The target is the bacterial mRNA interferase HigB.

Target sequence: MQIIARRTLKAFWDVHPDAETPLAVWFKRVEKADWSGPQDVKDMFGSADFVADDRVIFNIGGNKYRLIVRVSYPFKRVMIKFVGTHKEYDKINPETV

Starting binder sequence: DLELEVKKKIADMNEEALFDYMMGFPKEAKKKGMSKKETKRVKKILSKQMDKLVEEAEKHHPF

Predicted structure:
């Protein structure tokens, strides 16, 4: 999958240094992946949650961070919509970011 | 020309707008009765433009 974009993750871990390793691991796994549908995502990330509009919610660094993406299966692309602490996640709507 | 129309339509889109356009494109292609060949060519145009936008943004984020 092509991820849009690494710079978004880097901006986050520049201010949350302990997020770098788990986000970098997530990025490398997804970059090498070829997802044809939500089941492929769930097989790779068992704790992933699926919400409206092809949005997927990942737990990063245990329960410290949330990552929300939109997935285009036809174009093999993943757009990062949100990355934040669990506290920041409580303030947003995952379906509209 | 279909390719020219698509290029004009996406020319001013940012990454988010272009991604939204790409998400809707498979359904629009089917609705318009586009051939497999036409659909493949347009998908290539959209993919190329997204790669360009991402690369340009990465050049302005050196650290």
């Amino acid at each position: 999958m092509q991820i849009i974009a690494r710079r978004t993750l880097k901006a986050f871990w520049d201010v949350h240094p302990d997020a770098e390793t788990p986000l970098a691991v997530w990025f490398k796994r997804v970059e090498k992946a070829d997802w044809s549908g939500p089941q492929d995502v769930k097989d790779m990330f068992g704790s992933a949650d699926f919400v409206a509009d092809d949005r997927v919610i990942f737990n990063i660094g245990g329960n410290k961070y949330r990552l929300i993406v939109r997935v285009s299966y036809p174009f093999k692309r993943v757009m990062i919509k949100f990355v934040g602490t669990h506290k920041e996640y409580d303030k947003i709507n995952p379906e509209t970011v | 020309d279909l390719e020219l129309e698509v290029k004009k339509k996406i020319a001013d889109m940012n990454e988010e707008a272009l991604f939204d356009y790409m998400m809707g494109f498979p359904k629009e292609a089917k609705k318009k009765g586009m051939s497999k060949k036409e659909t493949k060519r347009v998908k290539k145009i959209l993919s190329k433009q997204m790669d360009k936008l991402v690369e340009e943004a990465e050049k302005h984020h050196p650290f």

All structures and outcomes are computed predictions, not experimental measurements.

The first variant changes binder methionine 23 to leucine, valine 54 to tryptophan and alanine 57 to valine, and in the prediction it looks like a step backward. Leu23 keeps methionine's contacts with target Asp54, Arg70 and Ser72 but misses Val71. Trp54 leaves target Ile4 for Gln2 and the Ile3 backbone, while Val57 stays against target Arg7. The new shapes may fit less well, and the starting design remains the current lead.

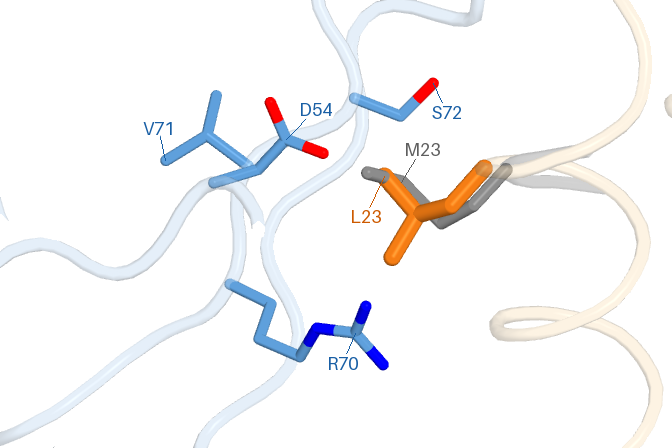
Methionine 23 to leucine near target Asp54, Arg70, Val71 and Ser72, with the old side chain gray, the new one orange and target residues blue. Dashes in these pictures mark polar contacts in a single prediction; the text goes by what most predictions agree on, which may be fewer bonds.

The model says that changing aspartate 20 to lysine, methionine 23 to tyrosine and glutamate 58 to tyrosine leaves the interface about as strong. Lys20 gives up the salt bridge to target Arg70. Tyr23 adds hydrogen bonds to target Asp54 and the Asp53 backbone, and Tyr58 moves from target Arg7 to Arg6. These gains may offset the lost charge pair. The variant is not kept.

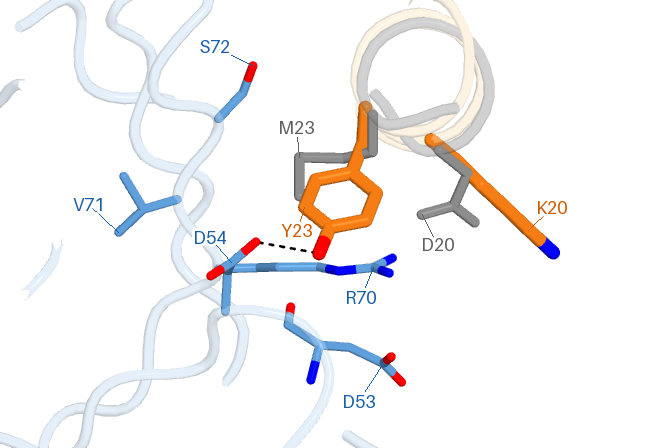
Methionine 23 to tyrosine and aspartate 20 to lysine, near target Asp53, Asp54 and Arg70.

With methionine 22 changed to aspartate and serine 47 to alanine, the binder is predicted to bind far less readily. Asp22 forms a salt bridge with target Arg77, but that arginine loses its hydrogen bond to binder residue 47 and its salt bridge to binder Asp51. A carboxylate against target Phe75 probably also pays a price for shedding water.

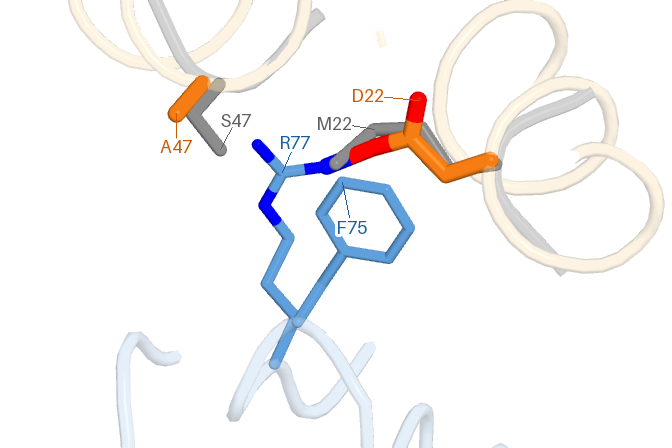
Methionine 22 to aspartate and serine 47 to alanine, near target Phe75 and Arg77.

Changing glutamate 16 to glutamine and lysine 43 to arginine looks like a setback in the model. Glu16 rests on target Met79 and pairs with Lys81, whereas Gln16 offers only a hydrogen bond to that lysine. Arg43 still touches target Phe75, although binder Pro26 no longer does. The lost charge pair is a plausible cause.

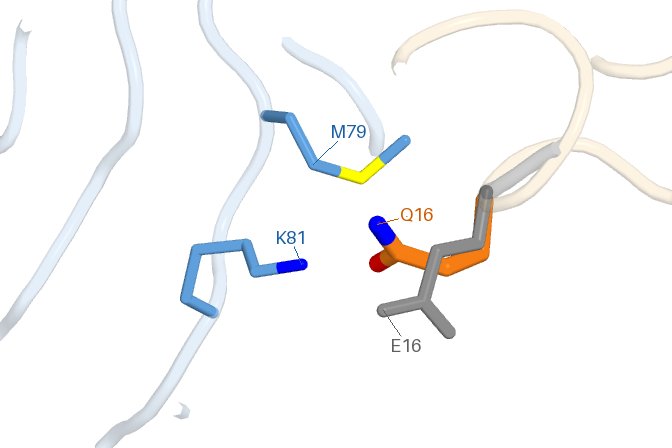
Glutamate 16 to glutamine, near target Met79 and Lys81.

According to the model, changing lysine 43 to methionine and aspartate 51 to asparagine strengthens the interface. Met43 reaches target Pro74 as well as Phe75, a nonpolar patch that should suit methionine better than lysine. Asn51 keeps the hydrogen bond to target Gln2 and holds Arg77 by a hydrogen bond instead of a salt bridge. Their contributions cannot be separated, and both enter the current lead.

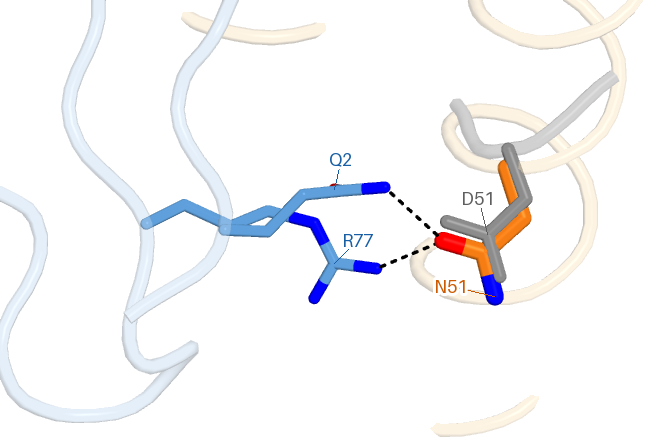
Aspartate 51 to asparagine, near target Gln2 and Arg77.

With glutamate 15 and asparagine 51 each changed to glutamine, the binder is expected to bind less readily. Gln15 loses the salt bridge to target Arg7 and only grazes Ile4. Gln51, longer than asparagine, keeps its hydrogen bond to target Gln2 but not to Arg77. Either loss could account for the decline.

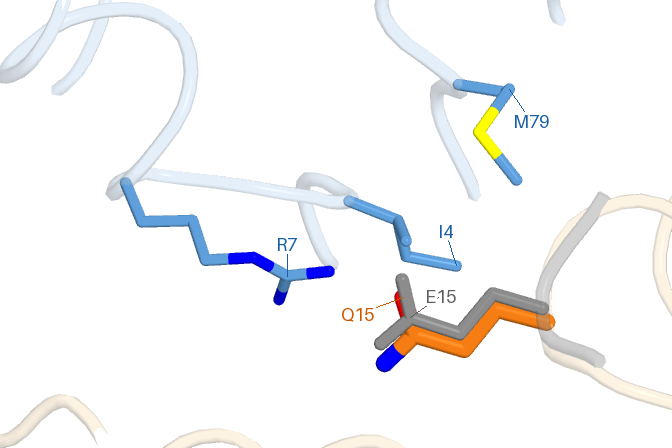
Glutamate 15 to glutamine, near target Ile4, Arg7 and Met79.

The variant changing aspartate 1 to serine, glutamate 38 to glutamine and glutamate 55 to alanine looks like an improvement in the prediction. None of these positions contacts the target steadily, before or after, so contacts do not explain the gain. Reduced negative charge or an effect on the binder's fold may contribute. This variant becomes the current lead.

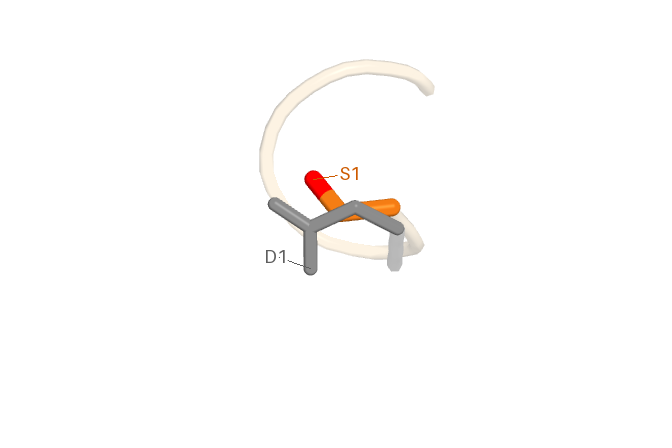
Aspartate 1 to serine, with no target residue close enough to draw.

The model indicates that changing methionine 22 to phenylalanine and proline 26 to tryptophan weakens the interface. Phe22 trades target Arg77 for Pro74, while Trp26 and binder Met43 both lose target Phe75. The larger rings may crowd a target loop that the smaller side chains already fit.

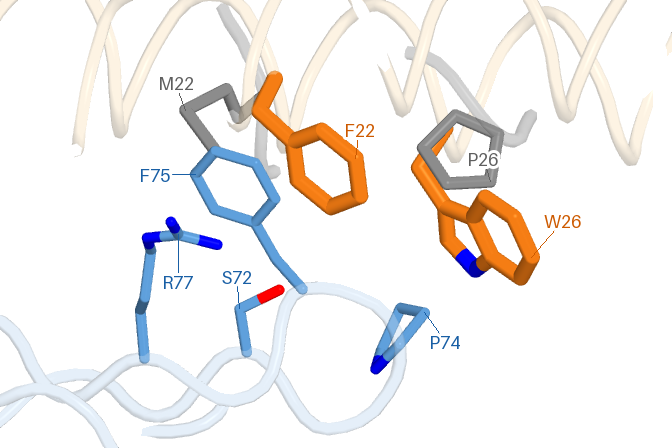
Methionine 22 to phenylalanine and proline 26 to tryptophan, near target Pro74, Phe75 and Arg77.

With phenylalanine 19 changed to glutamine, asparagine 51 to phenylalanine and phenylalanine 63 to glutamate, predicted binding falls sharply. The model cannot place this binder reliably, so its new contacts are unknown. The changes remove the ring lying across target Arg70, Ser72, Arg77 and Met79 and the amide bonded to target Gln2 and Arg77, and both losses plausibly matter.

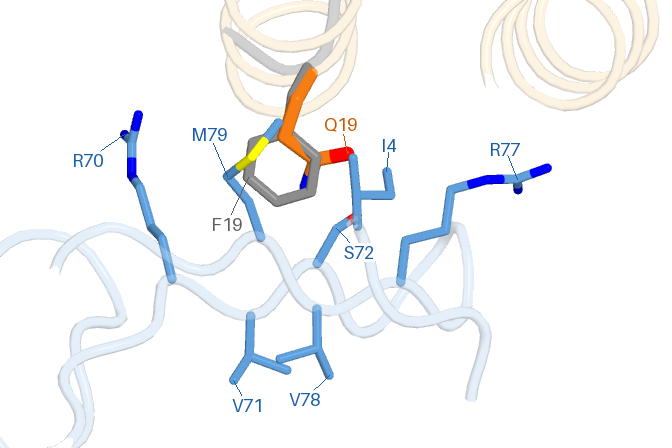
Phenylalanine 19 to glutamine, laid onto the earlier design's pose, near target Arg70, Ser72, Arg77 and Met79.

Changing serine 47 to aspartate and asparagine 51 to glutamate is a predicted step backward. Both new side chains form salt bridges with target Arg77, but residue 51 loses its hydrogen bond to target Gln2. Two carboxylates one helical turn apart may also repel each other while sharing a single arginine.

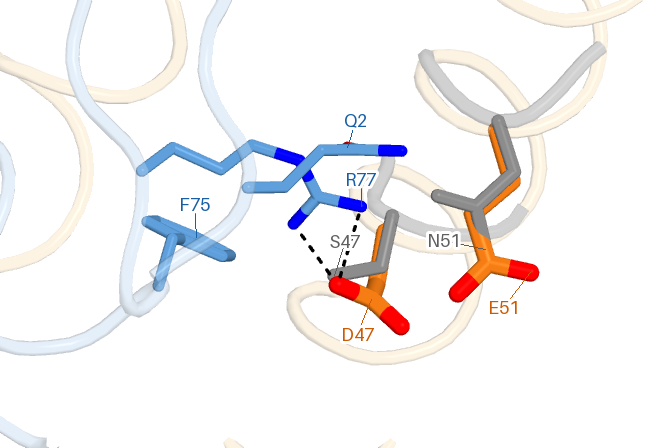
Serine 47 to aspartate and asparagine 51 to glutamate, near target Gln2, Phe75 and Arg77.

The model says that changing methionine 22 to aspartate and histidine 61 to methionine greatly weakens the interface. Met61 lies against target Arg7 as histidine does. Asp22 again pairs with target Arg77, which loses hydrogen bonds to binder Ser47 and Asn51. Both Asp22 variants fare badly, suggesting that this salt bridge is a poor exchange for methionine's packing and the surrounding polar network.

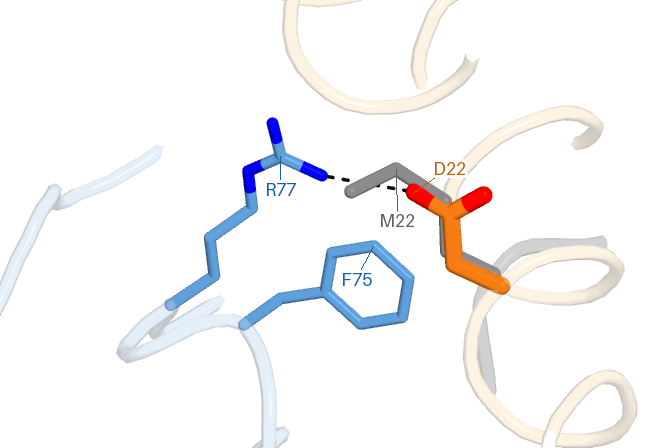
Methionine 22 to aspartate, near target Phe75 and Arg77.

With phenylalanine 19 and alanine 57 each changed to glutamine, the binder is predicted to bind much less readily. Gln19 keeps target Met79 and hydrogen-bonds to Lys81, but no longer covers Arg70, Ser72 or Arg77, and binder Glu16 loses its salt bridge. Gln57 remains against target Arg7, so the missing ring is the likelier cause.

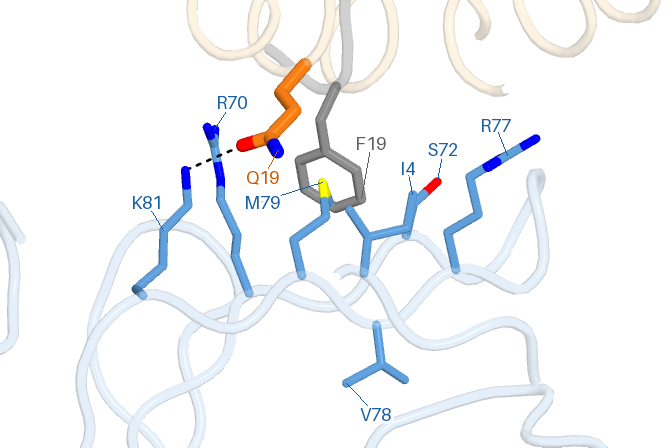
Phenylalanine 19 to glutamine, near target Arg70, Arg77, Met79 and Lys81.

Changing glutamate 15 to aspartate and leucine 46 to phenylalanine looks like a large setback in the model. Asp15 retains target Ile4 and the Arg7 salt bridge, Phe46 retains target Phe75, and binder Glu58 even gains a salt bridge to target Arg6. The contacts do not explain this result.

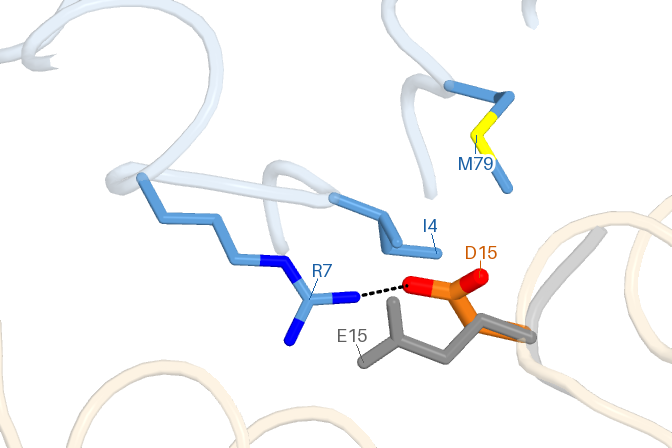
Glutamate 15 to aspartate, near target Ile4, Arg7 and Met79.

In the model, changing methionine 23 to histidine and serine 47 to aspartate leaves interface strength about the same. His23 loses target Val71 but hydrogen-bonds to Asp54 and Arg70. Asp47 pairs with target Arg77 and touches Phe75. An acid at 47 thus appears tolerable here, with neutral Asn51 beside it on the binder. The current lead is unchanged.

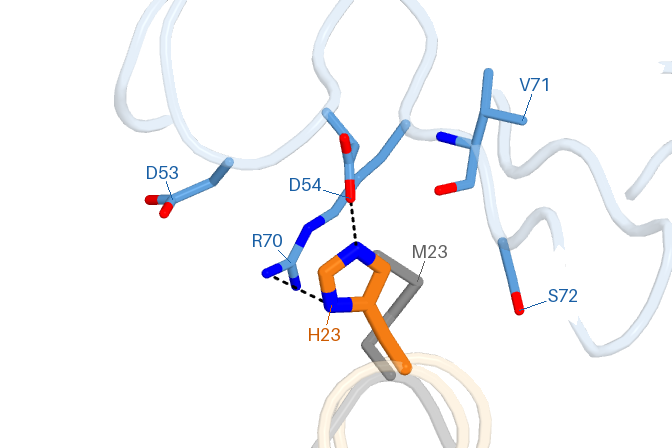
Methionine 23 to histidine, near target Asp54, Arg70, Val71 and Ser72.

With aspartate 12 changed to proline and glutamate 58 to leucine, the binder is predicted to bind more readily. Glu58 has no steady partner in the current lead, whereas Leu58 rests against target Arg6, perhaps along its nonpolar stem. Binder Phe63 gains target Leu9 and Trp13, and target Ile4 gains binder Phe19 while losing Val54. Pro12 makes no steady contact but may stiffen its loop. Both changes are carried forward.

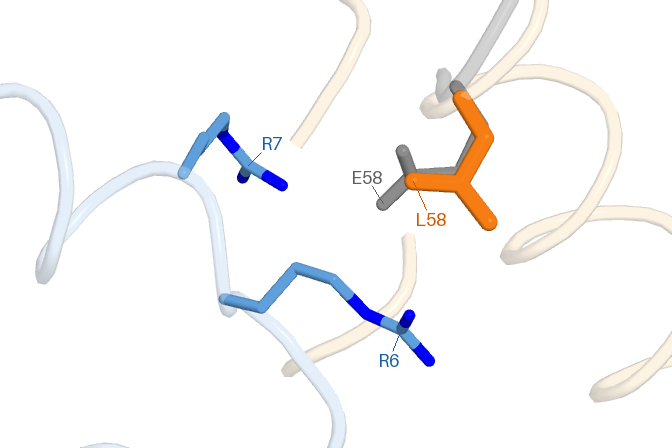
Glutamate 58 to leucine, near target Arg6 and Arg7.

The variant changing aspartate 20 to glutamine and asparagine 51 to threonine looks like a large step backward in the prediction. Gln20 reduces the salt bridge with target Arg70 to a hydrogen bond, and Thr51 holds target Arg77 but not Gln2. The recently gained contacts of binder Phe19 with target Ile4, Leu58 with Arg6 and Phe63 with Leu9 also disappear, suggesting a wider shift.

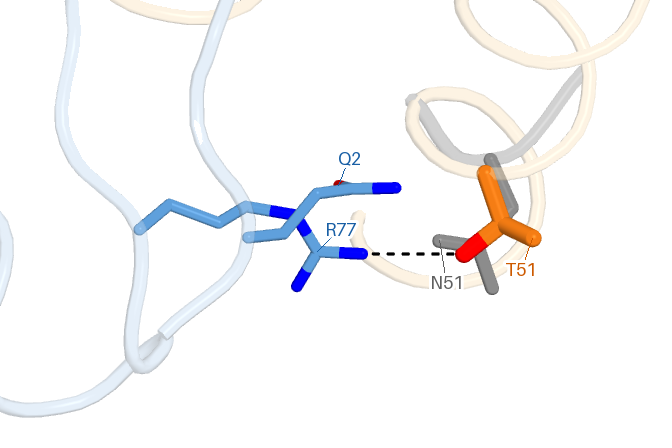
Asparagine 51 to threonine, near target Gln2 and Arg77.

The model indicates that changing methionine 23 to proline and asparagine 51 to aspartate greatly weakens the interface. Pro23 merely brushes target Arg70, binder Pro26 loses target Pro74 and Phe75, and binder Met43 loses Pro74. Asp51 restores its starting contacts, so the likelier cause is proline, which lacks methionine's reach and can distort a helix.

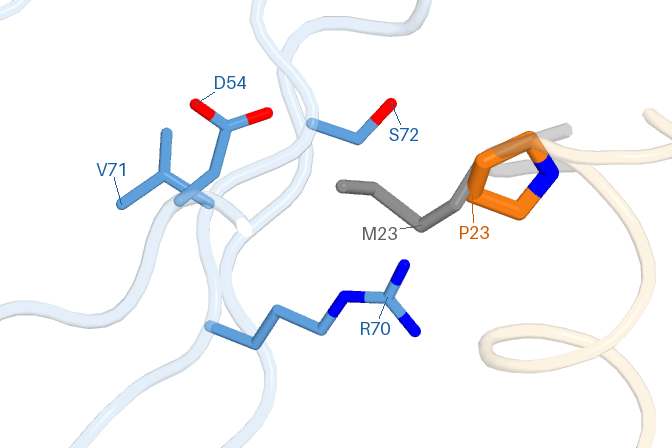
Methionine 23 to proline, near target Asp54, Arg70, Val71 and Ser72.

With glutamate 16 changed to aspartate and phenylalanine 19 to serine, the binder is expected to bind far less readily. No dependable arrangement of the complex emerges. Serine presumably cannot replace the ring's broad packing on the target strands, and the shorter acid may struggle to reach target Lys81.

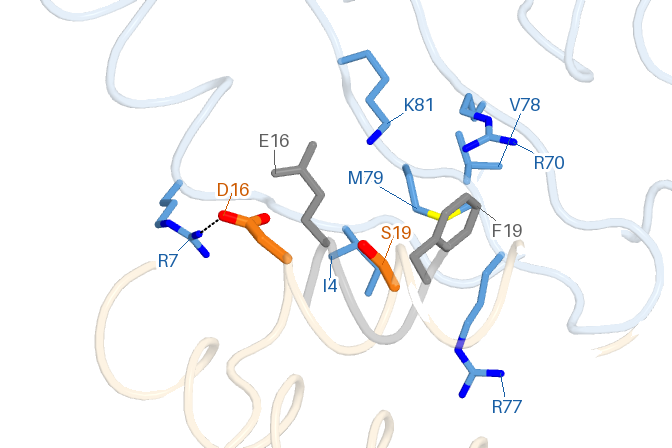
Phenylalanine 19 to serine and glutamate 16 to aspartate, near target Ile4, Arg70, Arg77, Met79 and Lys81.

Changing methionine 23 to asparagine, serine 47 to tyrosine and leucine 58 to glutamine is a large predicted setback. The binder's placement is again too uncertain to assign contacts. Tyrosine may be too bulky for serine's place beside target Arg77, and the amides may sacrifice the packing of methionine and leucine.

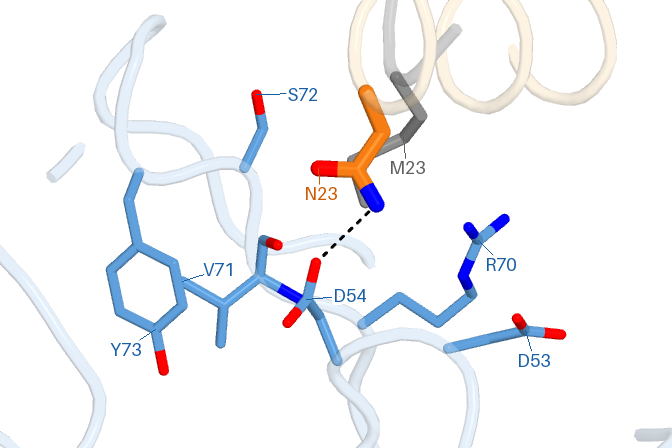
Methionine 23 to asparagine, near target Asp54, Arg70, Val71 and Ser72.

The best design overall is the current lead, which is predicted to be far better than the start. It changes aspartate 1 to serine, aspartate 12 to proline, glutamate 38 to glutamine, lysine 43 to methionine, aspartate 51 to asparagine, glutamate 55 to alanine and glutamate 58 to leucine. Its interface is modelled with confidence.

Final binder sequence: SLELEVKKKIAPMNEEALFDYMMGFPKEAKKKGMSKKQTKRVMKILSKQMNKLVAEALKHHPF

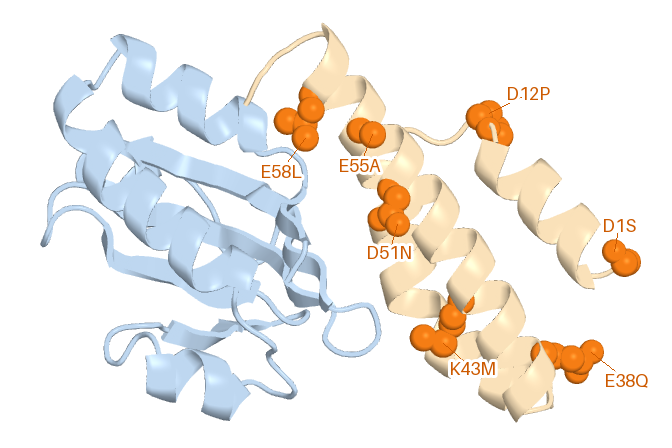
The final complex, with the target pale blue, the binder pale orange and side chains that differ from the start as orange spheres.

Against HigB, the predictions favor a binder built around the aromatic ring of Phe19, which spans target Ile4, Arg70, Ser72, Arg77 and Met79. Every variant with a polar residue there fares far worse, although each includes other changes. Nearby, they favor keeping the binder acids Glu15, Glu16 and Asp20 opposite target Arg7, Lys81 and Arg70, respectively. The target's Pro74–Phe75 loop suits moderately sized nonpolar side chains, supplied by binder Met22, Pro26, Met43 and Leu46. Compact polar residues serve target Arg77: binder Ser47, and Asn51, which also reaches target Gln2. At the binder's C-terminal end, nonpolar packing is favored, with Leu58 on target Arg6 and Phe63 on target Arg6, Leu9, Trp13 and Phe27. Binder position 23 appears more permissive, accepting methionine or, in the combinations tried, tyrosine or histidine.

The predictions argue against aspartate at binder position 22, proline at 23, paired acids at 47 and 51, larger rings around target Phe75, and neutralizing or shortening the acids that form salt bridges. An added salt bridge alone is no sign of stronger predicted binding, particularly when it displaces existing packing or hydrogen bonds.